The binder covers a mixed surface on the TfoX N-terminal domain-containing protein from Rickettsiales: strands and loops bearing aromatic and aliphatic side chains, next to a lysine-rich helix.

Target sequence: MSDSYVDYILDLLSPYGNITAKRMFGGHGIYKDSVIIALIINEELYFKADGTNKEQYEKLGSSPFIYEAKGKPVVISYWQVPLEILEDTSKLPVWMEQSFEISLKILQEKNRKKKL

Starting nanobody (VHH) sequence: EVQLVESGGGLVEAGGSLRLSCVASGLTFSLSKMAWFRQVPGQEREFVSHIRLVDGSTYYADSVKGRFTISRDNAKNAMYLQMNELKPDDTAVYYCAATDLDDVDGSNLMFYQFWGQGTQVTVSS

Predicted complex (target, then binder):
Amino acid sequence: MSDSYVDYILDLLSPYGNITAKRMFGGHGIYKDSVIIALIINEELYFKADGTNKEQYEKLGSSPFIYEAKGKPVVISYWQVPLEILEDTSKLPVWMEQSFEISLKILQEKNRKKKL
Amino acid sequence: EVQLVESGGGLVEAGGSLRLSCVASGLTFSLSKMAWFRQVPGQEREFVSHIRLVDGSTYYADSVKGRFTISRDNAKNAMYLQMNELKPDDTAVYYCAATDLDDVDGSNLMFYQFWGQGTQVTVSS
């Protein structure tokens, strides 16, 4: 869709780190220091989350990205960033850093396992 | 940044075999899955097979199951597709794809960030 939304998100997040975007077939991946932390799909921003922090998304009525495969819903661990968080300069960087830490742990473990 | 280069395409008679290769270079440490997709002009890219790089787990589209075998060599950052019992319907451009997303459906092209230029496979009757 439009590159303008991606540019908006990059501008919004850039005060908080080295933020880049990479096109994927269905949208964009968003990276901090070359570590994937978020997805943009259909002009919505989704941050990486897991059991350590997904409750804060649920409390604000957020949900993970869901798509249909073979007639069944498939959930991935990227959660829609609520507008009130996206607009809150005190909370946005905290939520982003949580996603960075989650993704960094996953990356480190993945590299360890690939070498075993 | 990851670059993918396919090779091994060509012209082959029905019933024949081909082996496709894909070599990944650049920042490959983040990759989770690699896959083959194929495309006939005027149609969407069709899933063929994918492999999970951590443990080598494989998945195949029903149309190629039993005829095609995907494999990988993590030391060479390479993935292969052995295609046996080729049919005219297998004629397509075959694309190597890769993703660094960990918990996504490997058969869904929307989750792939890195793509090669494609290699033509033509199966004559």

The structures and binding effects here are a prediction model's estimates, plausible but never measured. Residues are numbered sequentially along each chain, not by an antibody scheme. Each step mutates the parent, the best binder so far.

## Step 1: positions 29 and 110

In CDR1, F29 lies against target L107 and N111, while M110 in CDR3 packs against target G26, I41 and F65. What does F29->I + M110->F do?

The pair is computed to be unfavorable. I29 keeps the helix packing, but F110 misses target F65, and binder D103 loses its salt bridge to target K48. Either mutation could be responsible.

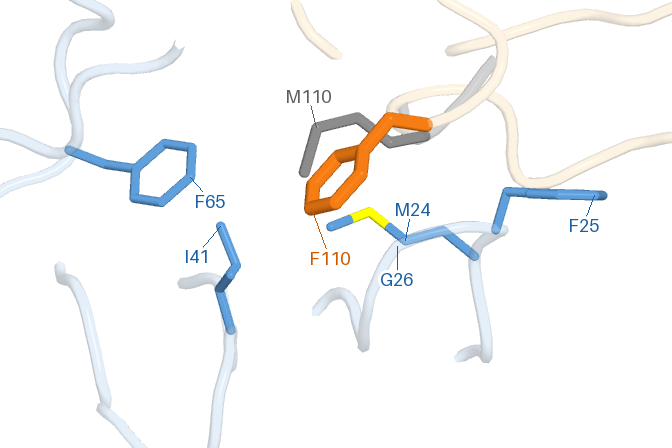
M110->F beside target F25, G26, I41 and F65, with the old side chain gray, the new one orange and target residues blue. Each close-up shows one of several predicted models, with close polar atoms joined by dashes; the description keeps to bonds found in a majority of the models.

## Step 2: position 105

D105 in CDR3 rests on target Y67, with a backbone hydrogen bond to it. How does D105->L fare?

It scores below the parent. Leucine makes the same contacts, so they offer no explanation, though losing a negative charge may matter on this lysine-rich target.

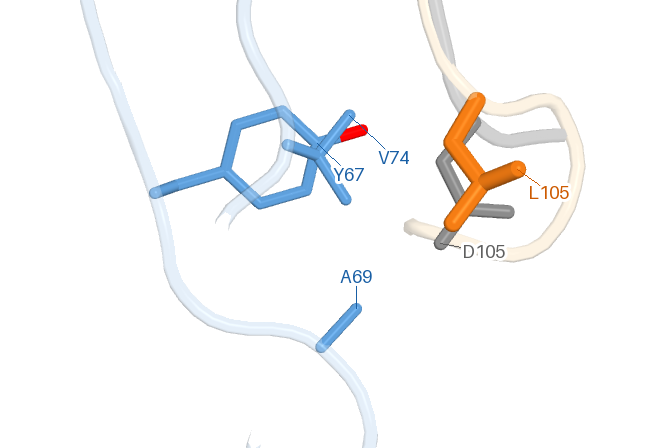
D105->L near target Y67, A69 and V74.

## Step 3: positions 31 and 104

The backbone of L31 in CDR1 hydrogen-bonds to target K114, and V104 in CDR3 touches target I76. What follows from L31->F + V104->I?

The variant scores about level with the parent and is set aside. Both contacts persist, suggesting that the extra bulk fits but adds little.

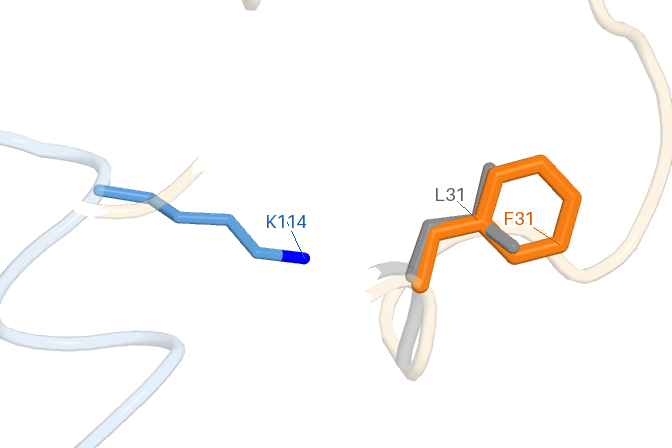
L31->F beside target K114.

## Step 4: position 100

D100 in CDR3 packs against and hydrogen-bonds to target Y31, and has a backbone hydrogen bond to target K110. What happens with D100->T?

This is computed to be strongly unfavorable. Threonine holds Y31, but the K110 bond disappears, as do links from binder F29, S30 and D102 to the helix. The missing charge may loosen the hold on nearby lysines.

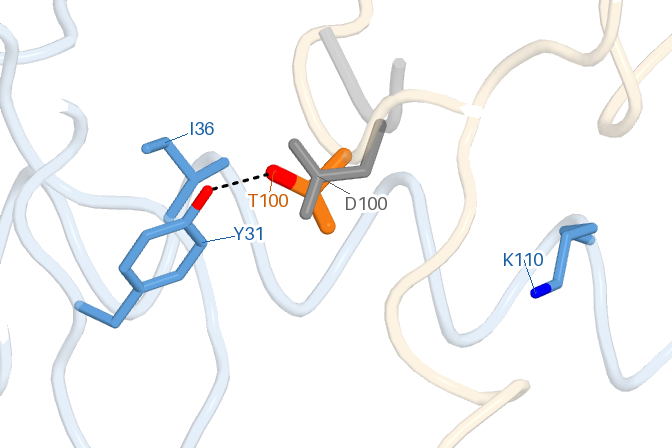
D100->T with target Y31, I36 and K110.

## Step 5: position 29

F29 leans on target L107 and N111, and its backbone bonds to target K114. How does F29->S compare?

It scores above the parent and takes its place. Serine makes no lasting target contact, but binder D100 gains a salt bridge to target K22, M110 a backbone hydrogen bond to target F25, and F111 packing against target M24. A few backbone bonds elsewhere are lost. Removing the ring may let CDR3 settle better.

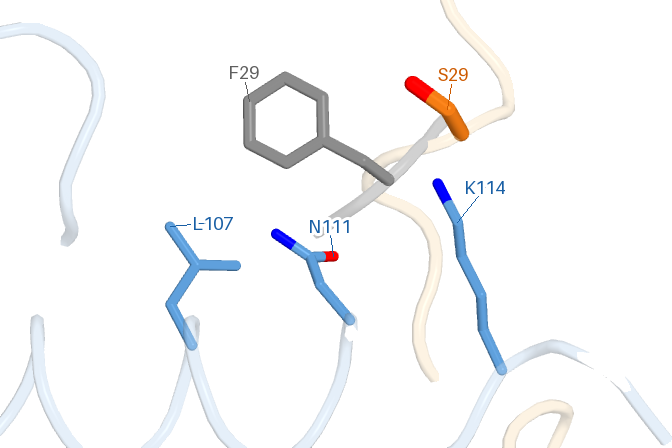
F29->S opposite target L107, N111 and K114.

## Step 6: positions 104 and 110

V104 now only grazes target I76. M110 pairs its backbone with target F25 and G26 and packs against target I41 and F65. What comes of V104->Y + M110->I?

The result scores far below the parent. Y104 merely brushes target Y67 and I76, while I110 loses I41 and the F25 bond. Branched isoleucine may lack methionine's reach, although the tyrosine could share the blame.

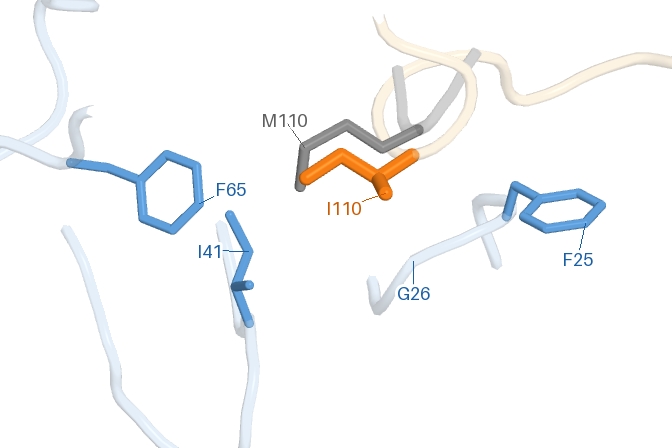
M110->I among target F25, G26, I41 and F65.

## Step 7: position 100

D100 now engages both target K22 and Y31. What is the effect of D100->S?

The mutation is computed to be highly unfavorable. Serine makes only glancing contact with target Y31 and I36. Short and neutral, it replaces neither the salt bridge nor the hydrogen bond, which probably explains the drop.

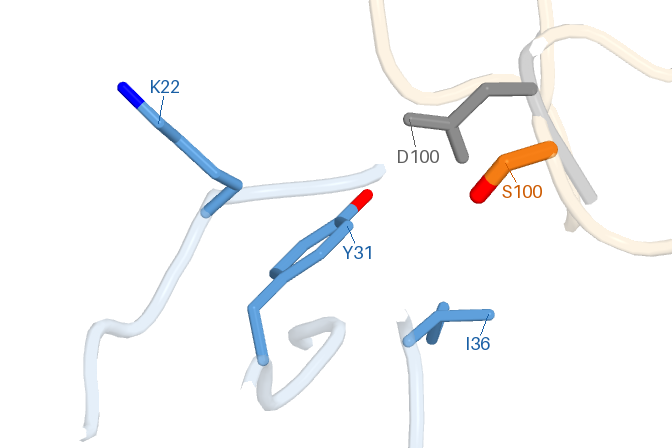
D100->S near target K22, Y31 and I36.

## Step 8: position 110

M110 extends past target G26 to I41 and F65. What does M110->F do on its own?

It scores below the parent. The backbone bonds to target F25 and G26 survive, but packing against I41 and F65 does not. A rigid ring apparently cannot follow the path of flexible methionine.

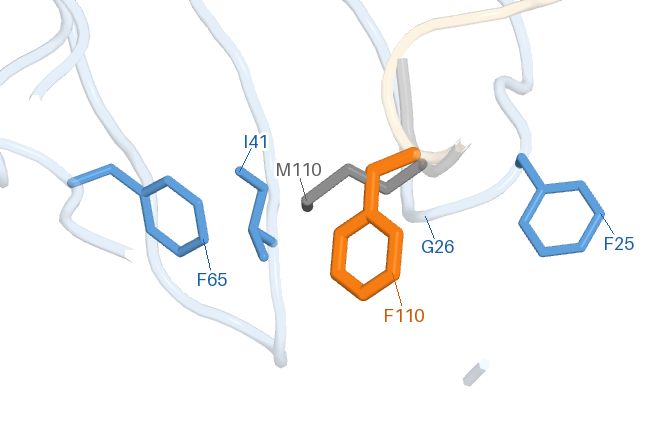
M110->F with target F25, G26, I41 and F65.

## Step 9: positions 55 and 105

D55 in CDR2 has no stable target contact, while D105 hydrogen-bonds to and rests on target Y67. Where does D55->G + D105->Y land?

It scores below the parent. G55 stays out of contact, and Y105 keeps Y67 and adds target A69, but binder D100 loses its bridge to target K22 and M110 its bond to target F25. Those losses, or the removal of two acids, may outweigh the added packing.

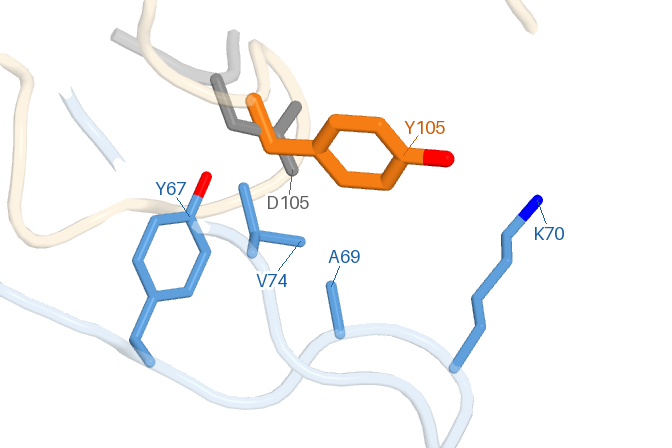
D105->Y beside target Y67, A69, K70 and V74.

## Step 10: position 105

D105 still has its hydrogen bond and packing with target Y67. What does the charge reversal D105->K bring?

It is computed to be unfavorable. Lysine lies along target Y67 and V74 without the hydrogen bond. All three replacements tried here remove the acid, hinting that this site prefers negative charge to added bulk.

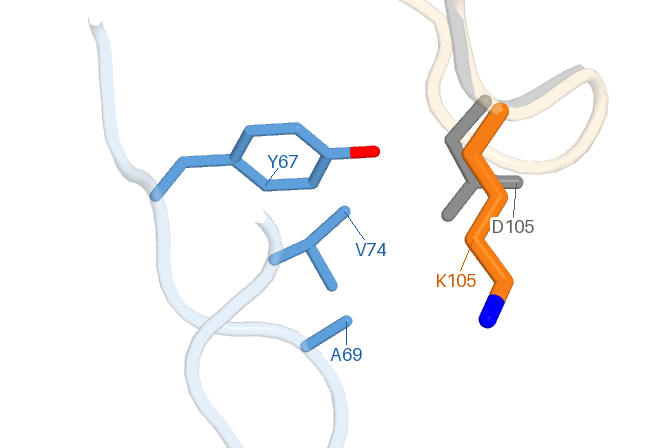
D105->K next to target Y67, A69 and V74.

## Step 11: positions 52 and 100

R52 in CDR2 makes no regular target contact, whereas D100 binds target K22 and Y31. How does R52->D + D100->N turn out?

The pair scores far below the parent. D52 also stays clear of the target, and N100 preserves the Y31 contacts without the salt bridge. R52->D may contribute, but the threonine and serine results also point to a need for charge at position 100.

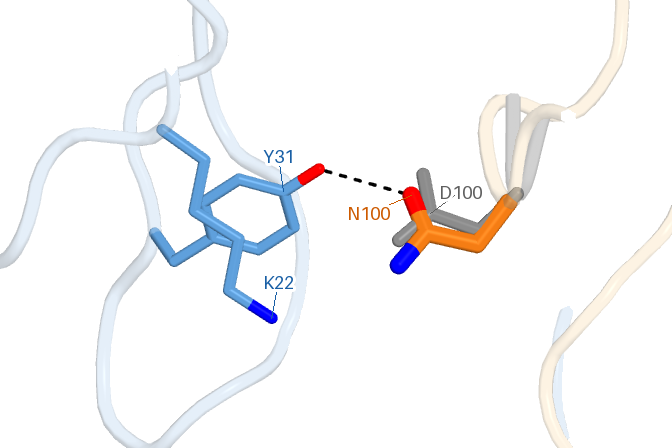
D100->N with target K22 and Y31.

## Step 12: position 110

The side chain of M110 sits against target I41 and F65. What happens with M110->D?

The change is computed to be very unfavorable. Aspartate retains only target G26, and binder D100 and D103 lose their salt bridges to target K22 and K48. A short, charged group probably suits this nonpolar patch poorly.

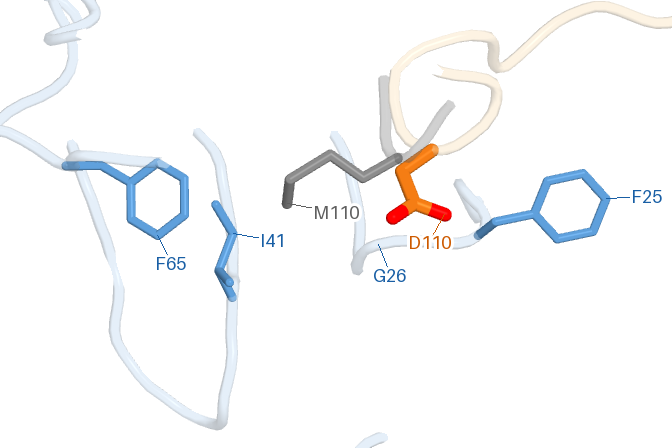
M110->D amid target F25, G26, I41 and F65.

## Step 13: positions 32 and 55

S32 in CDR1 just brushes target K110, and D55 has no steady partner. What does S32->R + D55->R do?

This variant scores below the parent. R32 presses against target K110 and R55 approaches target K113, while binder S30 and V54 lose contacts with those lysines. Repulsion between like charges is the likely cause, though neither mutation is tested alone.

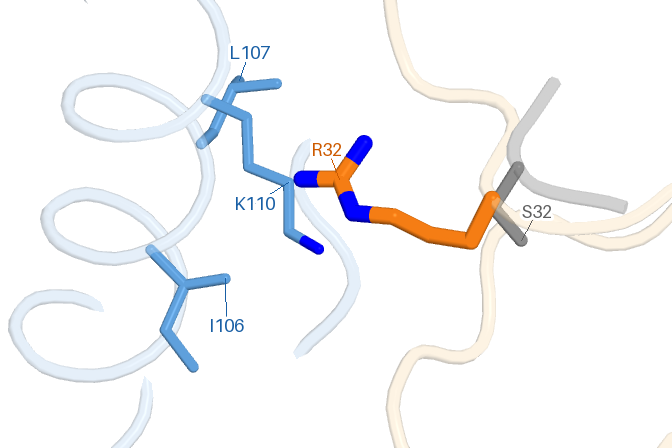
S32->R facing target I106, L107 and K110.

## Step 14: position 113

Q113 in CDR3 packs against target M24 and hydrogen-bonds to target Y31. How does Q113->L compare?

It is computed to be roughly neutral, and the parent stays. Leucine touches target K22, M24 and Y31, but the binder shifts, and its D100 and D103 lose their salt bridges. New packing may just offset the lost polar bonds.

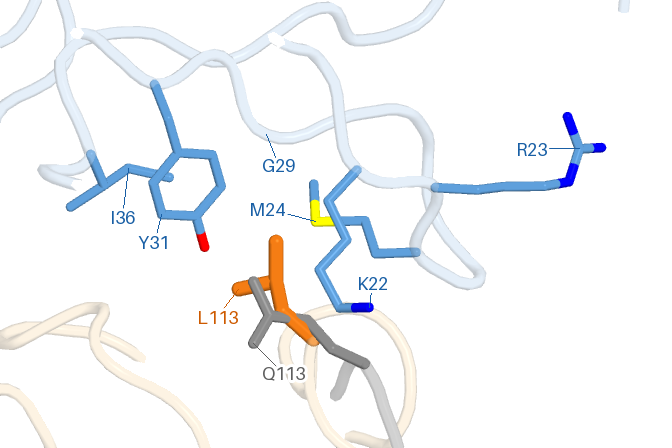
Q113->L near target K22, M24, Y31 and I36.

## Step 15: positions 56 and 102

G56 in CDR2 has no consistent target contact, and D102 in CDR3 touches only target I106. What results from G56->S + D102->I?

The pair is computed to be favorable and becomes the parent. S56 remains out of contact, while I102 packs among target I36, K48, S103 and I106 and makes a backbone hydrogen bond to target Y78. Binder N108 also gains a hydrogen bond to target Y67. Isoleucine plausibly fills a largely nonpolar niche better than aspartate, but its effect is not separated from that of S56.

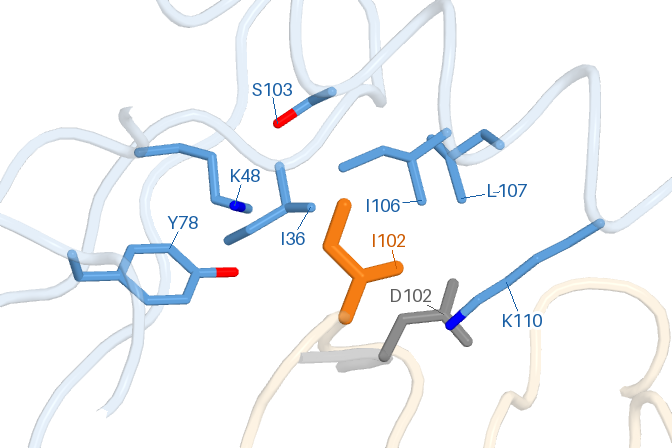
D102->I among target I36, K48, Y78, S103 and I106.

## Step 16: position 108

N108 in CDR3 rests against target Y67 and hydrogen-bonds to it. What does N108->T do?

It scores far below the parent. No reliable binding arrangement is predicted, so its contacts cannot be read. Branched threonine might miss the Y67 bond or distort the loop, but that is conjecture.

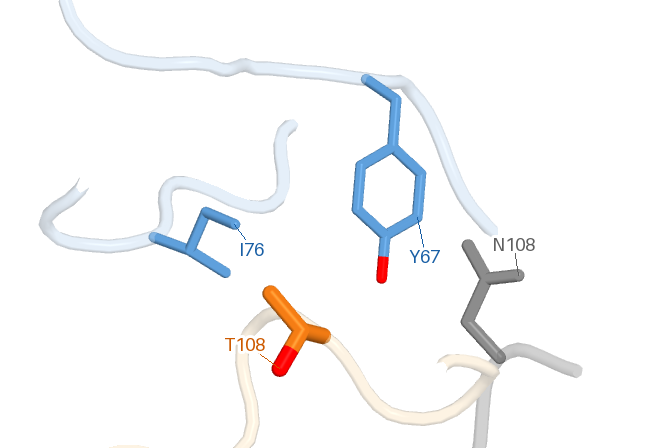
N108->T laid onto the parent's pose, beside target Y67 and I76.

## What the target wants

The best design carries F29->S + G56->S + D102->I. It scores far above the start, with a confidently predicted interface.

Final sequence: EVQLVESGGGLVEAGGSLRLSCVASGLTSSLSKMAWFRQVPGQEREFVSHIRLVDSSTYYADSVKGRFTISRDNAKNAMYLQMNELKPDDTAVYYCAATDLIDVDGSNLMFYQFWGQGTQVTVSS

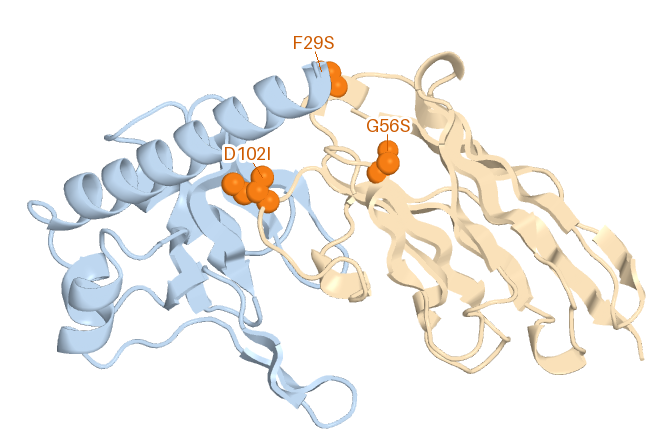
The final complex, with the target pale blue, the binder pale orange and side chains that differ from the start as orange spheres.

The predictions favor an interface carried by CDR3. Binder position 100 wants aspartate, facing target K22 and Y31. Position 110 wants methionine, reaching target I41 and F65 while its backbone pairs with F25 and G26. Aspartate at 105 and asparagine at 108 suit target Y67. Isoleucine at 102, tested only alongside S56, fits between target I36 and I106, and a small serine is preferred to phenylalanine at 29.

The untested binder residues L101 and F111 add nonpolar packing, D103 pairs with target K48, and framework R45 and W115 cover target F25. Binder positions 31 and 113 appear more tolerant.

The predictions argue against neutral residues at binder position 100, ring-shaped, branched or acidic replacements for M110, larger nonacidic side chains at 105, threonine at 108, and arginines facing the target's K110 and K113.